Client: What is the target, and where does the binder sit?

Consultant: It is a Knr4/Smi1-like domain-containing protein from the PVC group of bacteria, possibly just one domain of it. The site combines helix and strand surfaces with two glycine-containing loops.

Client: The target sequence is: MPDRYTEKKALLPSSYVEFMETFNGWEGDLGEVLGYIALWDRESIHERWIDYEMAQNLNDRWFSFGSNGGGEMLCFDLASGGDRIFWIPFVGMSGEEAILRSHTFKTIADRIGEIHGS

The starting design, a 74-residue minibinder, is: MKSLAEEVLEIAKEVNELFPEIYREMARLEERIKGDEELLKLLEEAHEEVDELEFQFHMTLQKLYEIAKKRDEQ

A model of the two together, with the target as the first chain:
């Protein structure tokens, strides 16, 4: 049985897939605008999908890939596609609680690249 | 009087205010001890423990929230 990342890879934004090929997880403080970000590795993506019962609580539309460290998960909306980021609370978890963020995954990936870039 | 589900959300909110500060302070310490392999290894272990605590706490509170919601509907 494929892990959650592998199952959904064809639907994921290319910026995210490229990032995962390089880092497979990353955690750190990206400053006041982007905040603290935890981007889960493939194993953690699958474990959280199972342990939080996300198939039932969020259904298959949402792909959760990280946390802001403050009680919200970072998600892609697979129904609309693209790399827009939504916050969904861990406690009170529901797609109806999703909050669109002003930045995209590309913005996060670019900032992380700058930190590790040369 | 608040519903049971609302009380669980209040607990989650209070706890969620603490974790970002913990992560930020750990990042500051990590920078200060850069180059000391023994200290970095222990800090990494502590960070993993904090991540696990946050995960377990959120998982349990989410279960509690769902049950509380059902009780509120009765």
């Amino acid at each position: 049985m494929p892990d959650r990342y592998t199952e959904k890879k064809a639907l994921l934004p290319s910026s995210y897939v490229e990032f995962m090929e390089t880092f497979n997880g990353w955690e750190g403080d990206l400053g006041e605008v982007l905040g603290y970000i935890a981007l889960w590795d493939r194993e953690s993506i699958h474990e959280r999908w199972i342990d939080y019962e996300m198939a039932q609580n969020l259904n298959d539309r949402w792909f959760s890939f990280g946390s802001n460290g403050g009680g919200e998960m970072l998600c892609f909306d697979l129904a609309s596609g693209g790399d827009r980021i939504f916050w969904i609370p861990f406690v009170g978890m529901s797609g109806e609680e999703a909050i669109l963020r002003s930045h995209t995954f590309k913005t996060i990936a670019d900032r992380i690249g700058e930190i590790h870039g040369s | 009087m608040k519903s049971l589900a609302e009380e669980v959300l209040e607990i989650a909110k209070e706890v969620n205010e603490l974790f970002p500060e913990i992560y930020r302070e750990m990042a500051r310490l990590e920078e200060r001890i850069k180059g000391d392999e023994e200290l970095l290894k222990l800090l990494e272990e502590a960070h993993e423990e904090v991540d696990e605590l946050e995960f377990q706490f959120h998982m349990t509170l989410q279960k509690l929230y769902e049950i509380a919601k059902k009780r509120d509907e009765q």

Consultant: The binder faces the site with two helices. All structures and binding effects here are computed predictions, not experimental findings.

Client: In the model, does Phe19→His/Tyr23→Trp/His47→Leu/Met59→Ile tighten or loosen the complex?

Consultant: It loosens the modelled complex, so the starting design remains the current lead. Binder Leu47 cannot make histidine's hydrogen bonds to target Glu27 and Tyr36, and Ile59 keeps target Tyr52 but loses Asp51. Binder His19 gains a hydrogen bond to the target Gly69 backbone, while Trp23 stays against Tyr36. The lost contacts may matter, but no mutation can be singled out.

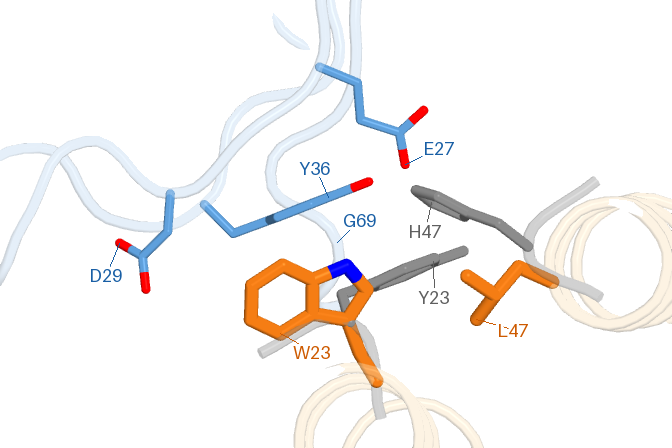
Tyr23→Trp and His47→Leu near target Glu27, Asp29, Tyr36 and Gly69, with old side chains gray, new ones orange and target residues blue. Dashes in these pictures mark polar contacts in a single prediction; some don't hold up in repeat predictions, and the text doesn't count them.

Client: Is Tyr23→Phe a better binder than the current lead?

Consultant: No, they are predicted to be on par, and Tyr23 stays. This first-helix ring rests on target Tyr36 either way, with phenylalanine also touching Gly69. The hydroxyl seems dispensable.

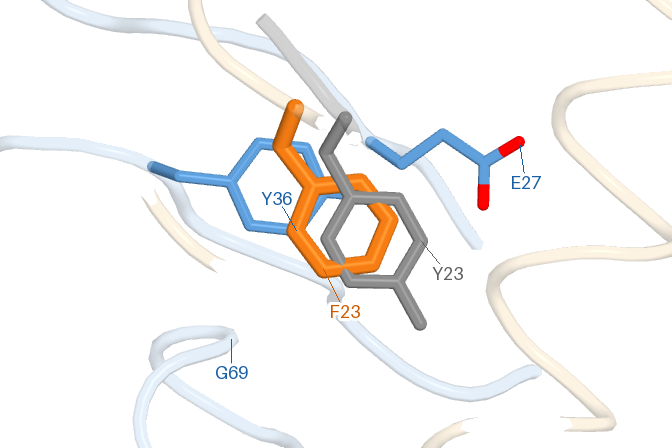
Tyr23→Phe near target Glu27, Tyr36 and Gly69.

Client: Is Met59→Val predicted to bind more strongly?

Consultant: Yes, it appears to, and it becomes the current lead. Both side chains, on the second helix, lie against target Asp51 and Tyr52, so the contacts don't explain the gain. Perhaps compact valine covers that patch with less flexibility to lose on binding.

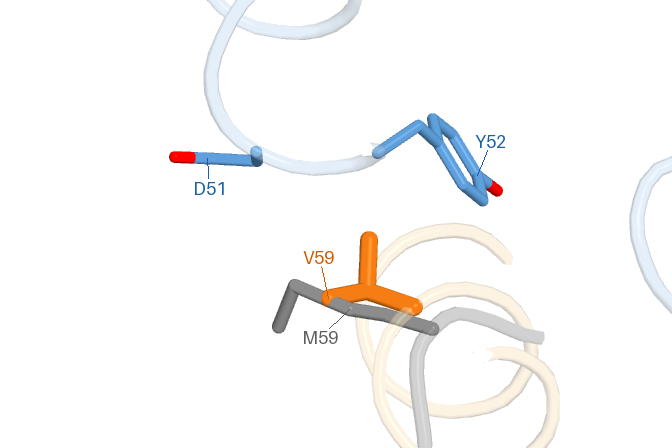
Met59→Val beside target Asp51 and Tyr52.

Client: Is Gln62→Leu likely to gain or lose affinity?

Consultant: Likely neither, so Gln62 stays. Leucine gives up a hydrogen bond to the target Gly92 backbone but keeps contact with Met93, and binder Tyr65 picks up target Val91. Nonpolar contact may offset the missing bond.

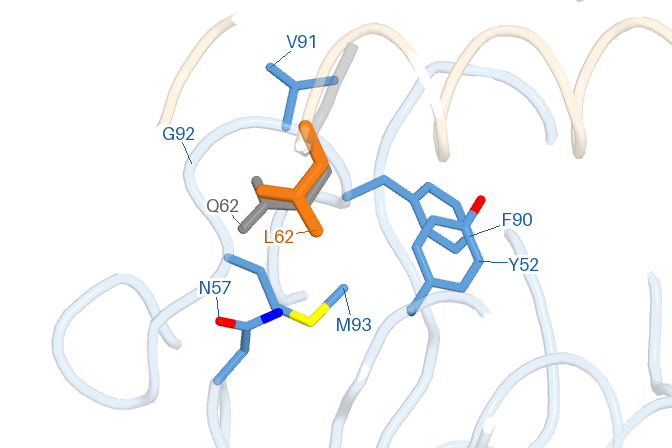
Gln62→Leu near target Val91, Gly92 and Met93.

Client: Should Ala12→Val/Asn16→Thr/His58→Ser/Gln62→Val keep, gain or lose binding?

Consultant: It is expected to lose a great deal. Binder Thr16 only grazes the target Gly69–Gly71 loop, where asparagine nestled against Gly70 and Gly71. Ser58 hydrogen-bonds to target Tyr52 but loses Phe90, and Val62 trades the Gly92 bond and Met93 for Tyr52, Phe90 and Val91. Binder Val12 still meets target Val91, though Leu61 no longer does. Any of these could contribute.

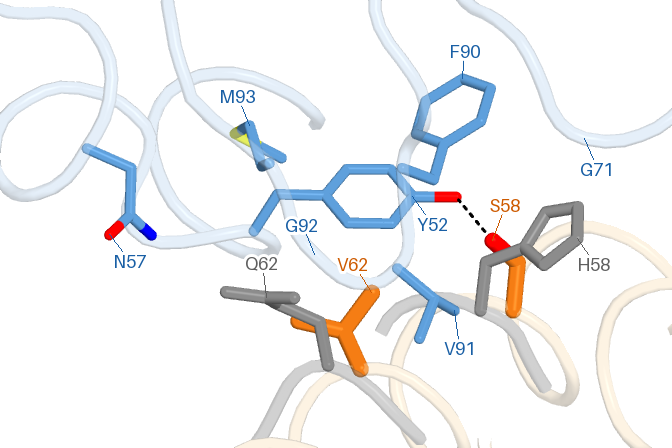
Gln62→Val and His58→Ser near target Tyr52, Phe90, Val91 and Gly92.

Client: Does His58→Asn make the binder less effective?

Consultant: No, it is predicted to be more effective and becomes the current lead. Asparagine keeps target Tyr52 and Phe90 and adds Val91. Binder Tyr65 also reaches Val91 and Arg24 forms a salt bridge with target Asp29, although Tyr23 loses Gly69. The smaller side chain may let the helix settle better.

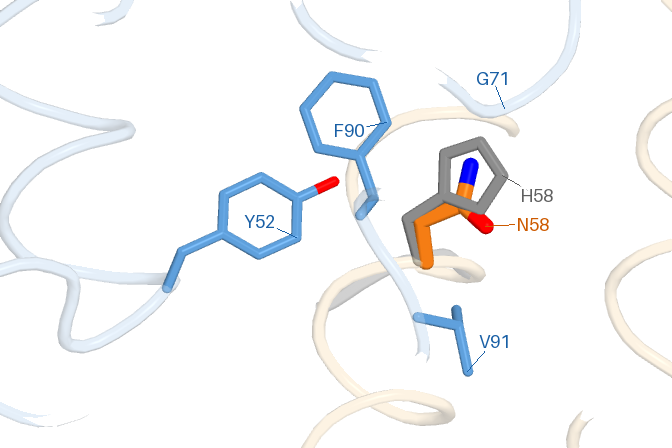
His58→Asn among target Tyr52, Gly71, Phe90 and Val91.

Client: Does Leu9→Ile/Tyr23→Arg/Leu61→Arg/Tyr65→Glu tighten or loosen the complex?

Consultant: The prediction is much looser, with no reliable placement of the binder, so new contacts cannot be described. Binder Leu9, Leu61 and Tyr65 surround target Val91 in the current lead, and Tyr23 covers Tyr36. Putting charges at three of these positions plausibly spoils nonpolar packing.

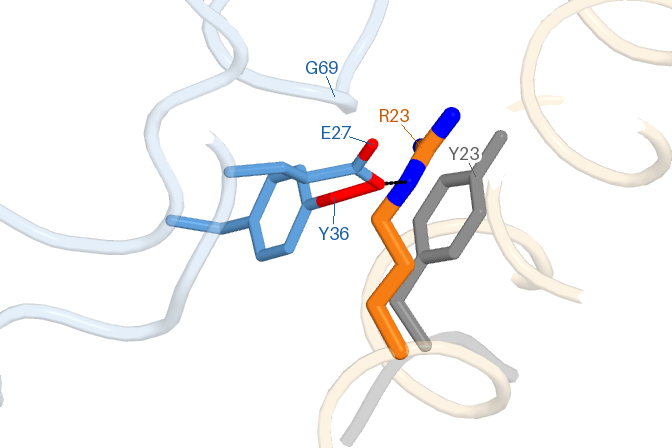
Tyr23→Arg near target Glu27, Tyr36 and Gly69.

Client: Is Phe55→His a better binder than the current lead?

Consultant: No, they are on par in the model, and Phe55 stays. Phenylalanine lies against Glu47, Arg48, Asp51 and Tyr52 on a target helix. Histidine loses Glu47 but keeps the others and hydrogen-bonds to that Asp51. Either flat ring seems to suit this partly charged surface.

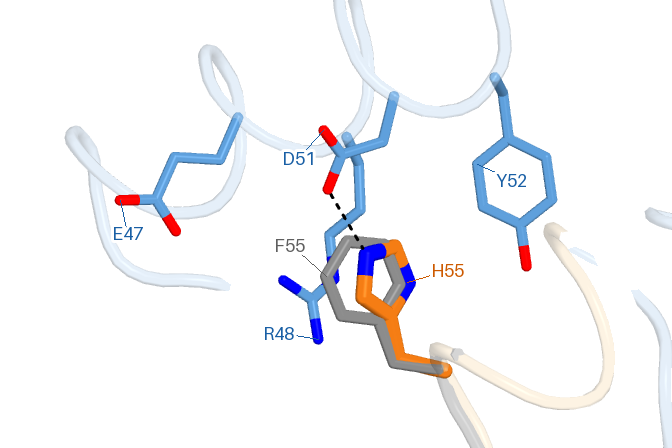
Phe55→His against target Glu47, Arg48, Asp51 and Tyr52.

Client: Is Asn16→Val predicted to bind more strongly?

Consultant: No, it appears far weaker. Valine still touches target Gly70 and Gly71, but the binder's Arg24 salt bridge goes, as does the contact between its Asn58 and target Val91. Glycine loops expose polar backbone, which probably suits an amide better than a branched hydrocarbon.

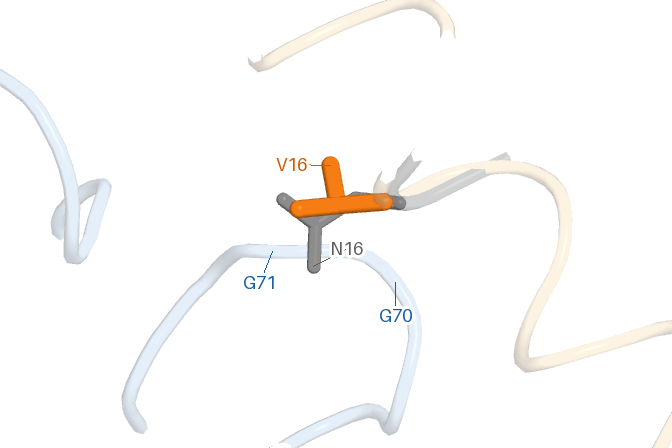
Asn16→Val beside target Gly70 and Gly71.

Client: Is Gln62→Ile likely to gain or lose affinity?

Consultant: Likely to lose it. Isoleucine contacts target Tyr52, Phe90 and Val91 but drops the Gly92 hydrogen bond, and binder Asn58 loses Val91. Leucine was tolerated without that bond, so branching next to the backbone may be the problem.

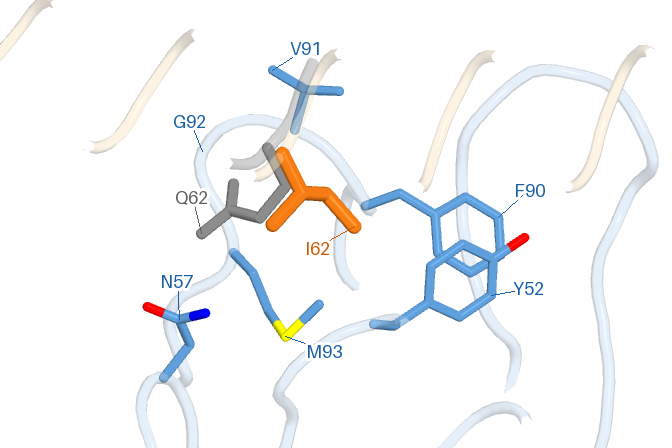
Gln62→Ile near target Tyr52, Phe90, Val91 and Gly92.

Client: Should Phe55→Gly keep, gain or lose binding?

Consultant: A large loss is expected. The ring's broad contact with the target helix shrinks to a brush with Tyr52, and binder Asn58 loses target Val91. Glycine probably leaves a gap and may also destabilize the binder's helix.

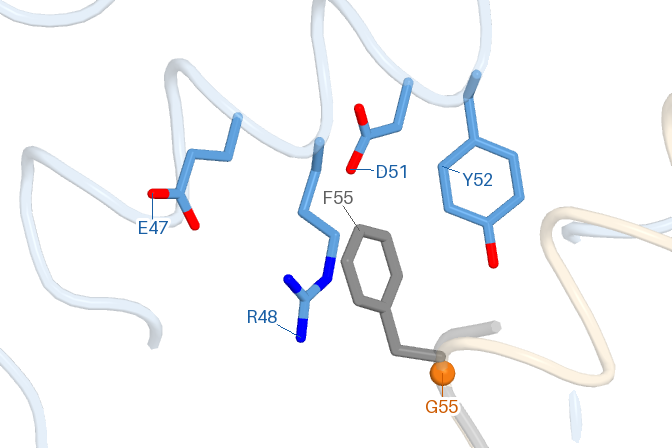
Phe55→Gly opposite target Glu47, Arg48, Asp51 and Tyr52.

Client: Does Phe55→Ile make the binder less effective?

Consultant: Yes, much less in the model. Isoleucine retains only target Arg48, losing Glu47, Asp51 and Tyr52. Since histidine was tolerated, ring shape seems more important here than hydrophobicity.

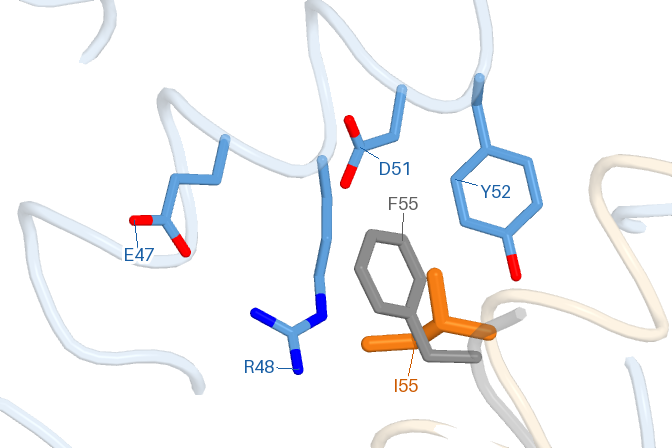
Phe55→Ile opposite target Glu47, Arg48, Asp51 and Tyr52.

Client: Does Arg24→Glu/Phe55→Trp/Asn58→Tyr/Val59→Ile tighten or loosen the complex?

Consultant: It greatly loosens the modelled complex. Binder Glu24 loses the salt bridge to target Asp29. Trp55 reaches target Trp40 and Phe90 but leaves Glu47 and Asp51, and Ile59 also leaves Asp51. Tyr58 gives up target Val91 and hydrogen-bonds to the Gly71 backbone. Three enlarged neighbors may crowd the interface, though their effects cannot be separated from the charge reversal.

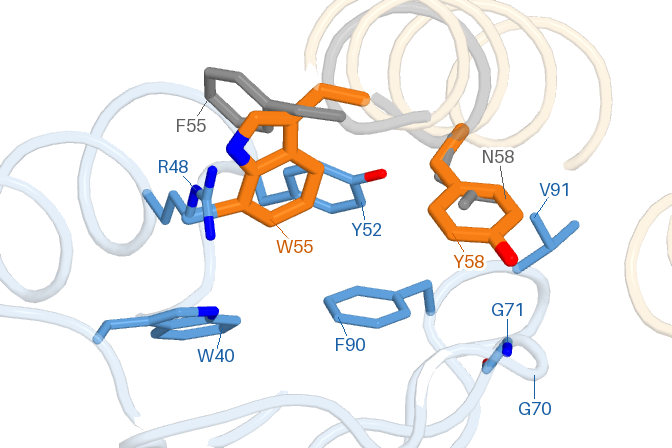
Asn58→Tyr and Phe55→Trp near target Trp40, Arg48, Tyr52, Gly71 and Phe90.

Client: Is Pro20→Gly/Ile22→Thr/His47→Phe/Phe55→His a better binder than the current lead?

Consultant: Yes, it is predicted to be better, and all four mutations carry forward. Where proline rested on target Gly69 and Gly70, binder Gly20 makes a backbone-to-backbone hydrogen bond with Gly69. Glycine has the backbone NH that proline lacks and allows a close approach. His55 again bonds to target Asp51, Phe47 loses histidine's bond to target Glu27, and position 22 still has no steady contact.

The binder's own Asp51 exchanges a like-charge encounter with target Glu27 for a salt bridge to Arg48, while binder Arg24 loses its bridge. Phe55→His alone was neutral, so the gain probably involves the other mutations, though none is isolated.

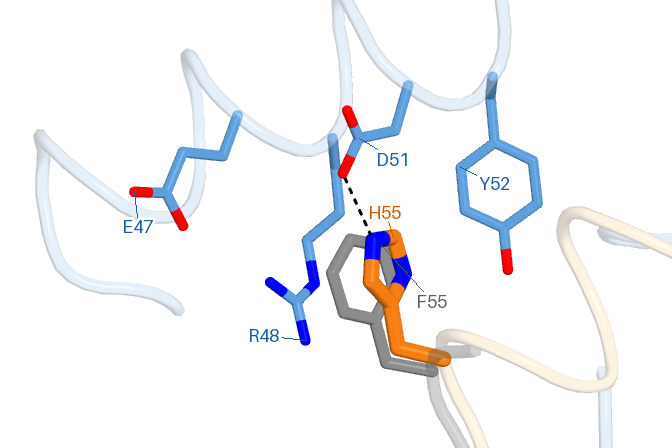
Phe55→His beside target Glu47, Arg48, Asp51 and Tyr52.

Client: Is Glu48→Asp predicted to bind more strongly?

Consultant: No, it appears comparable and is not kept. Neither acid at this second-helix position holds a target contact, and binder Gln62 touching target Val91 brings no evident benefit.

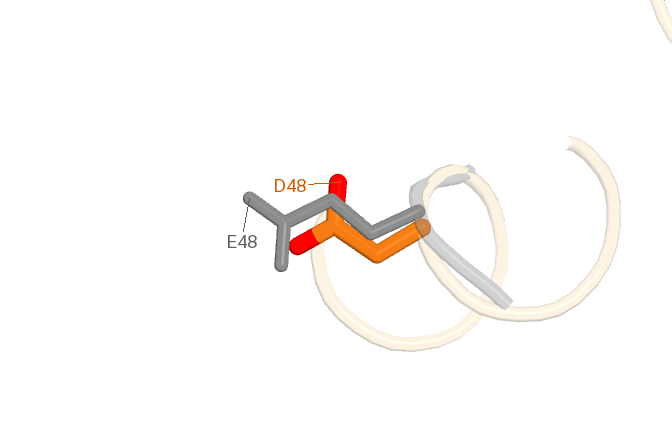
Glu48→Asp, with no target residue close enough to draw.

Client: Is Lys13→Ala likely to gain or lose affinity?

Consultant: Likely neither, so Lys13 stays. This first-helix position has no lasting target contact in either form, which probably explains why its charge is dispensable.

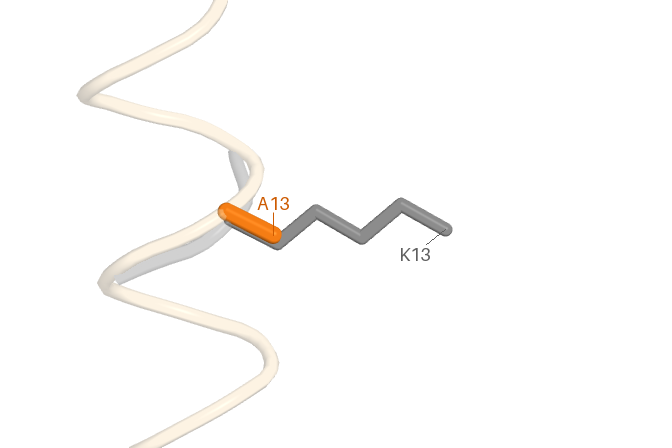
Lys13→Ala, with no target residue near enough to show.

Client: Should Asn58→Phe keep, gain or lose binding?

Consultant: It is expected to lose binding. The ring keeps target Tyr52 and Phe90 but exchanges Val91 for Gly71, and binder Glu52 ends up near the like-charged target Glu47. As with histidine, a ring may fit this spot less well than a small amide.

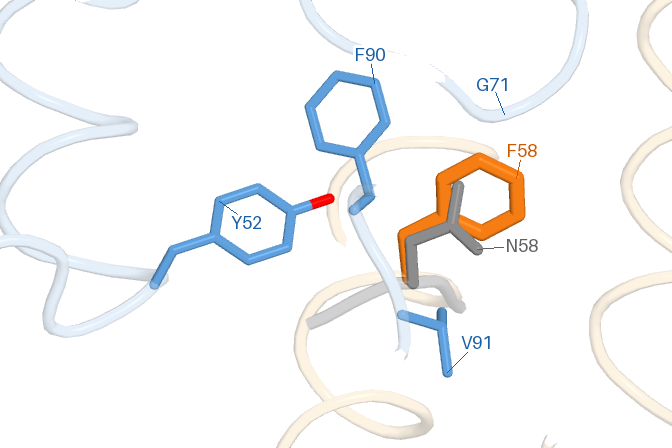
Asn58→Phe among target Tyr52, Gly71, Phe90 and Val91.

Client: Does Leu9→Tyr/Asp51→Ile/Asn58→Lys/Leu61→Met make the binder less effective?

Consultant: Yes, it is predicted to be far less effective. Binder Ile51 cannot form the salt bridge to target Arg48. Tyr9 barely reaches target Val91, and Lys58 leaves it, bonding to the Gly70 backbone. Binder Met61 keeps Val91, and Gln62 and Tyr65 gain it, apparently without making up for the losses. No single cause is established.

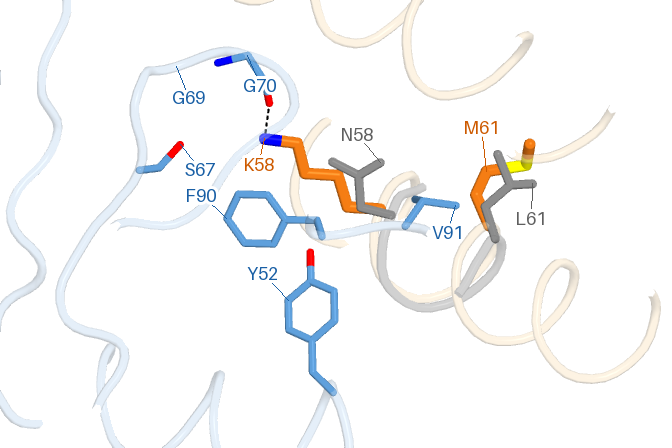
Asn58→Lys and Leu61→Met near target Tyr52, Gly70, Phe90 and Val91.

Client: Does Ala12→Leu/Phe47→Leu/Leu61→Gln/Gln62→Tyr tighten or loosen the complex?

Consultant: The modelled complex is much looser. Binder Tyr62 hydrogen-bonds to target Glu53 and Asn57 instead of the Gly92 and Met93 backbone. Leu12 and Gln61 still touch target Val91, but with more bulk and polarity respectively, and Leu47 rests on target Glu27. Binder Asp51 loses its salt bridge and sits near Glu27 again, while Asn58 and Val59 lose contacts too. Together, the mutations may shift the binder's seating.

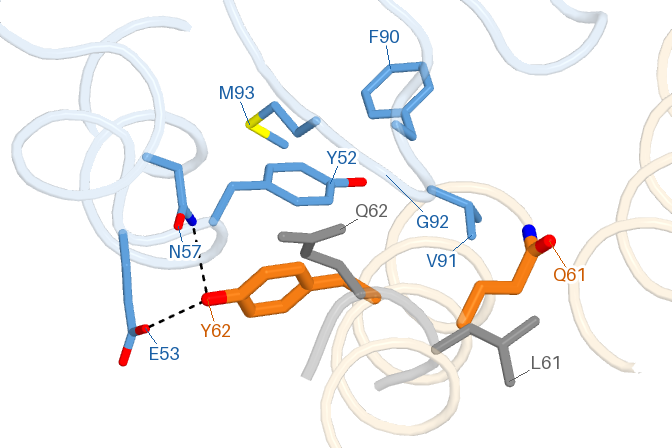
Gln62→Tyr and Leu61→Gln near target Glu53, Asn57, Val91, Gly92 and Met93.

Client: Which design is best overall?

Consultant: The one carrying Pro20→Gly/Ile22→Thr/His47→Phe/Phe55→His/His58→Asn/Met59→Val. It is predicted to bind far better than the start, with a confidently modelled interface.

Its sequence is: MKSLAEEVLEIAKEVNELFGETYREMARLEERIKGDEELLKLLEEAFEEVDELEHQFNVTLQKLYEIAKKRDEQ

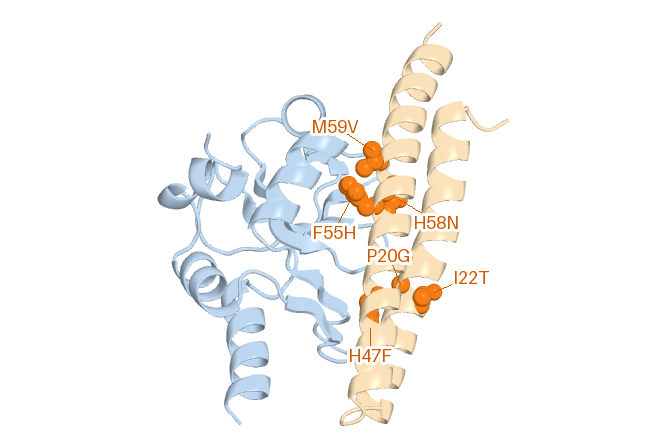
The final complex, with the target pale blue, the binder pale orange and side chains that differ from the start as orange spheres.

Client: What does this target want from a binder?

Consultant: Against the target helix bearing Arg48, Asp51 and Tyr52, the predictions favor phenylalanine or histidine at binder position 55 and compact valine at 59. Small, polar Asn58 fits by target Tyr52, Phe90 and Val91. At 62 they favor glutamine, which bonds to the target's loop backbone, with leucine tolerated. Along the target's glycine loop they favor binder Asn16, with tyrosine or phenylalanine at 23 over target Tyr36.

Less certainly, because the evidence comes from combined mutations, they favor binder Gly20 against target Gly69, binder Asp51 paired with target Arg48, and a nonpolar rim of Leu9, Ala12, Leu61 and Tyr65 around target Val91 and Gly92.

They disfavor valine at 16, glycine or isoleucine at 55, rings at 58, isoleucine at 62 and, probably, charges in that nonpolar rim.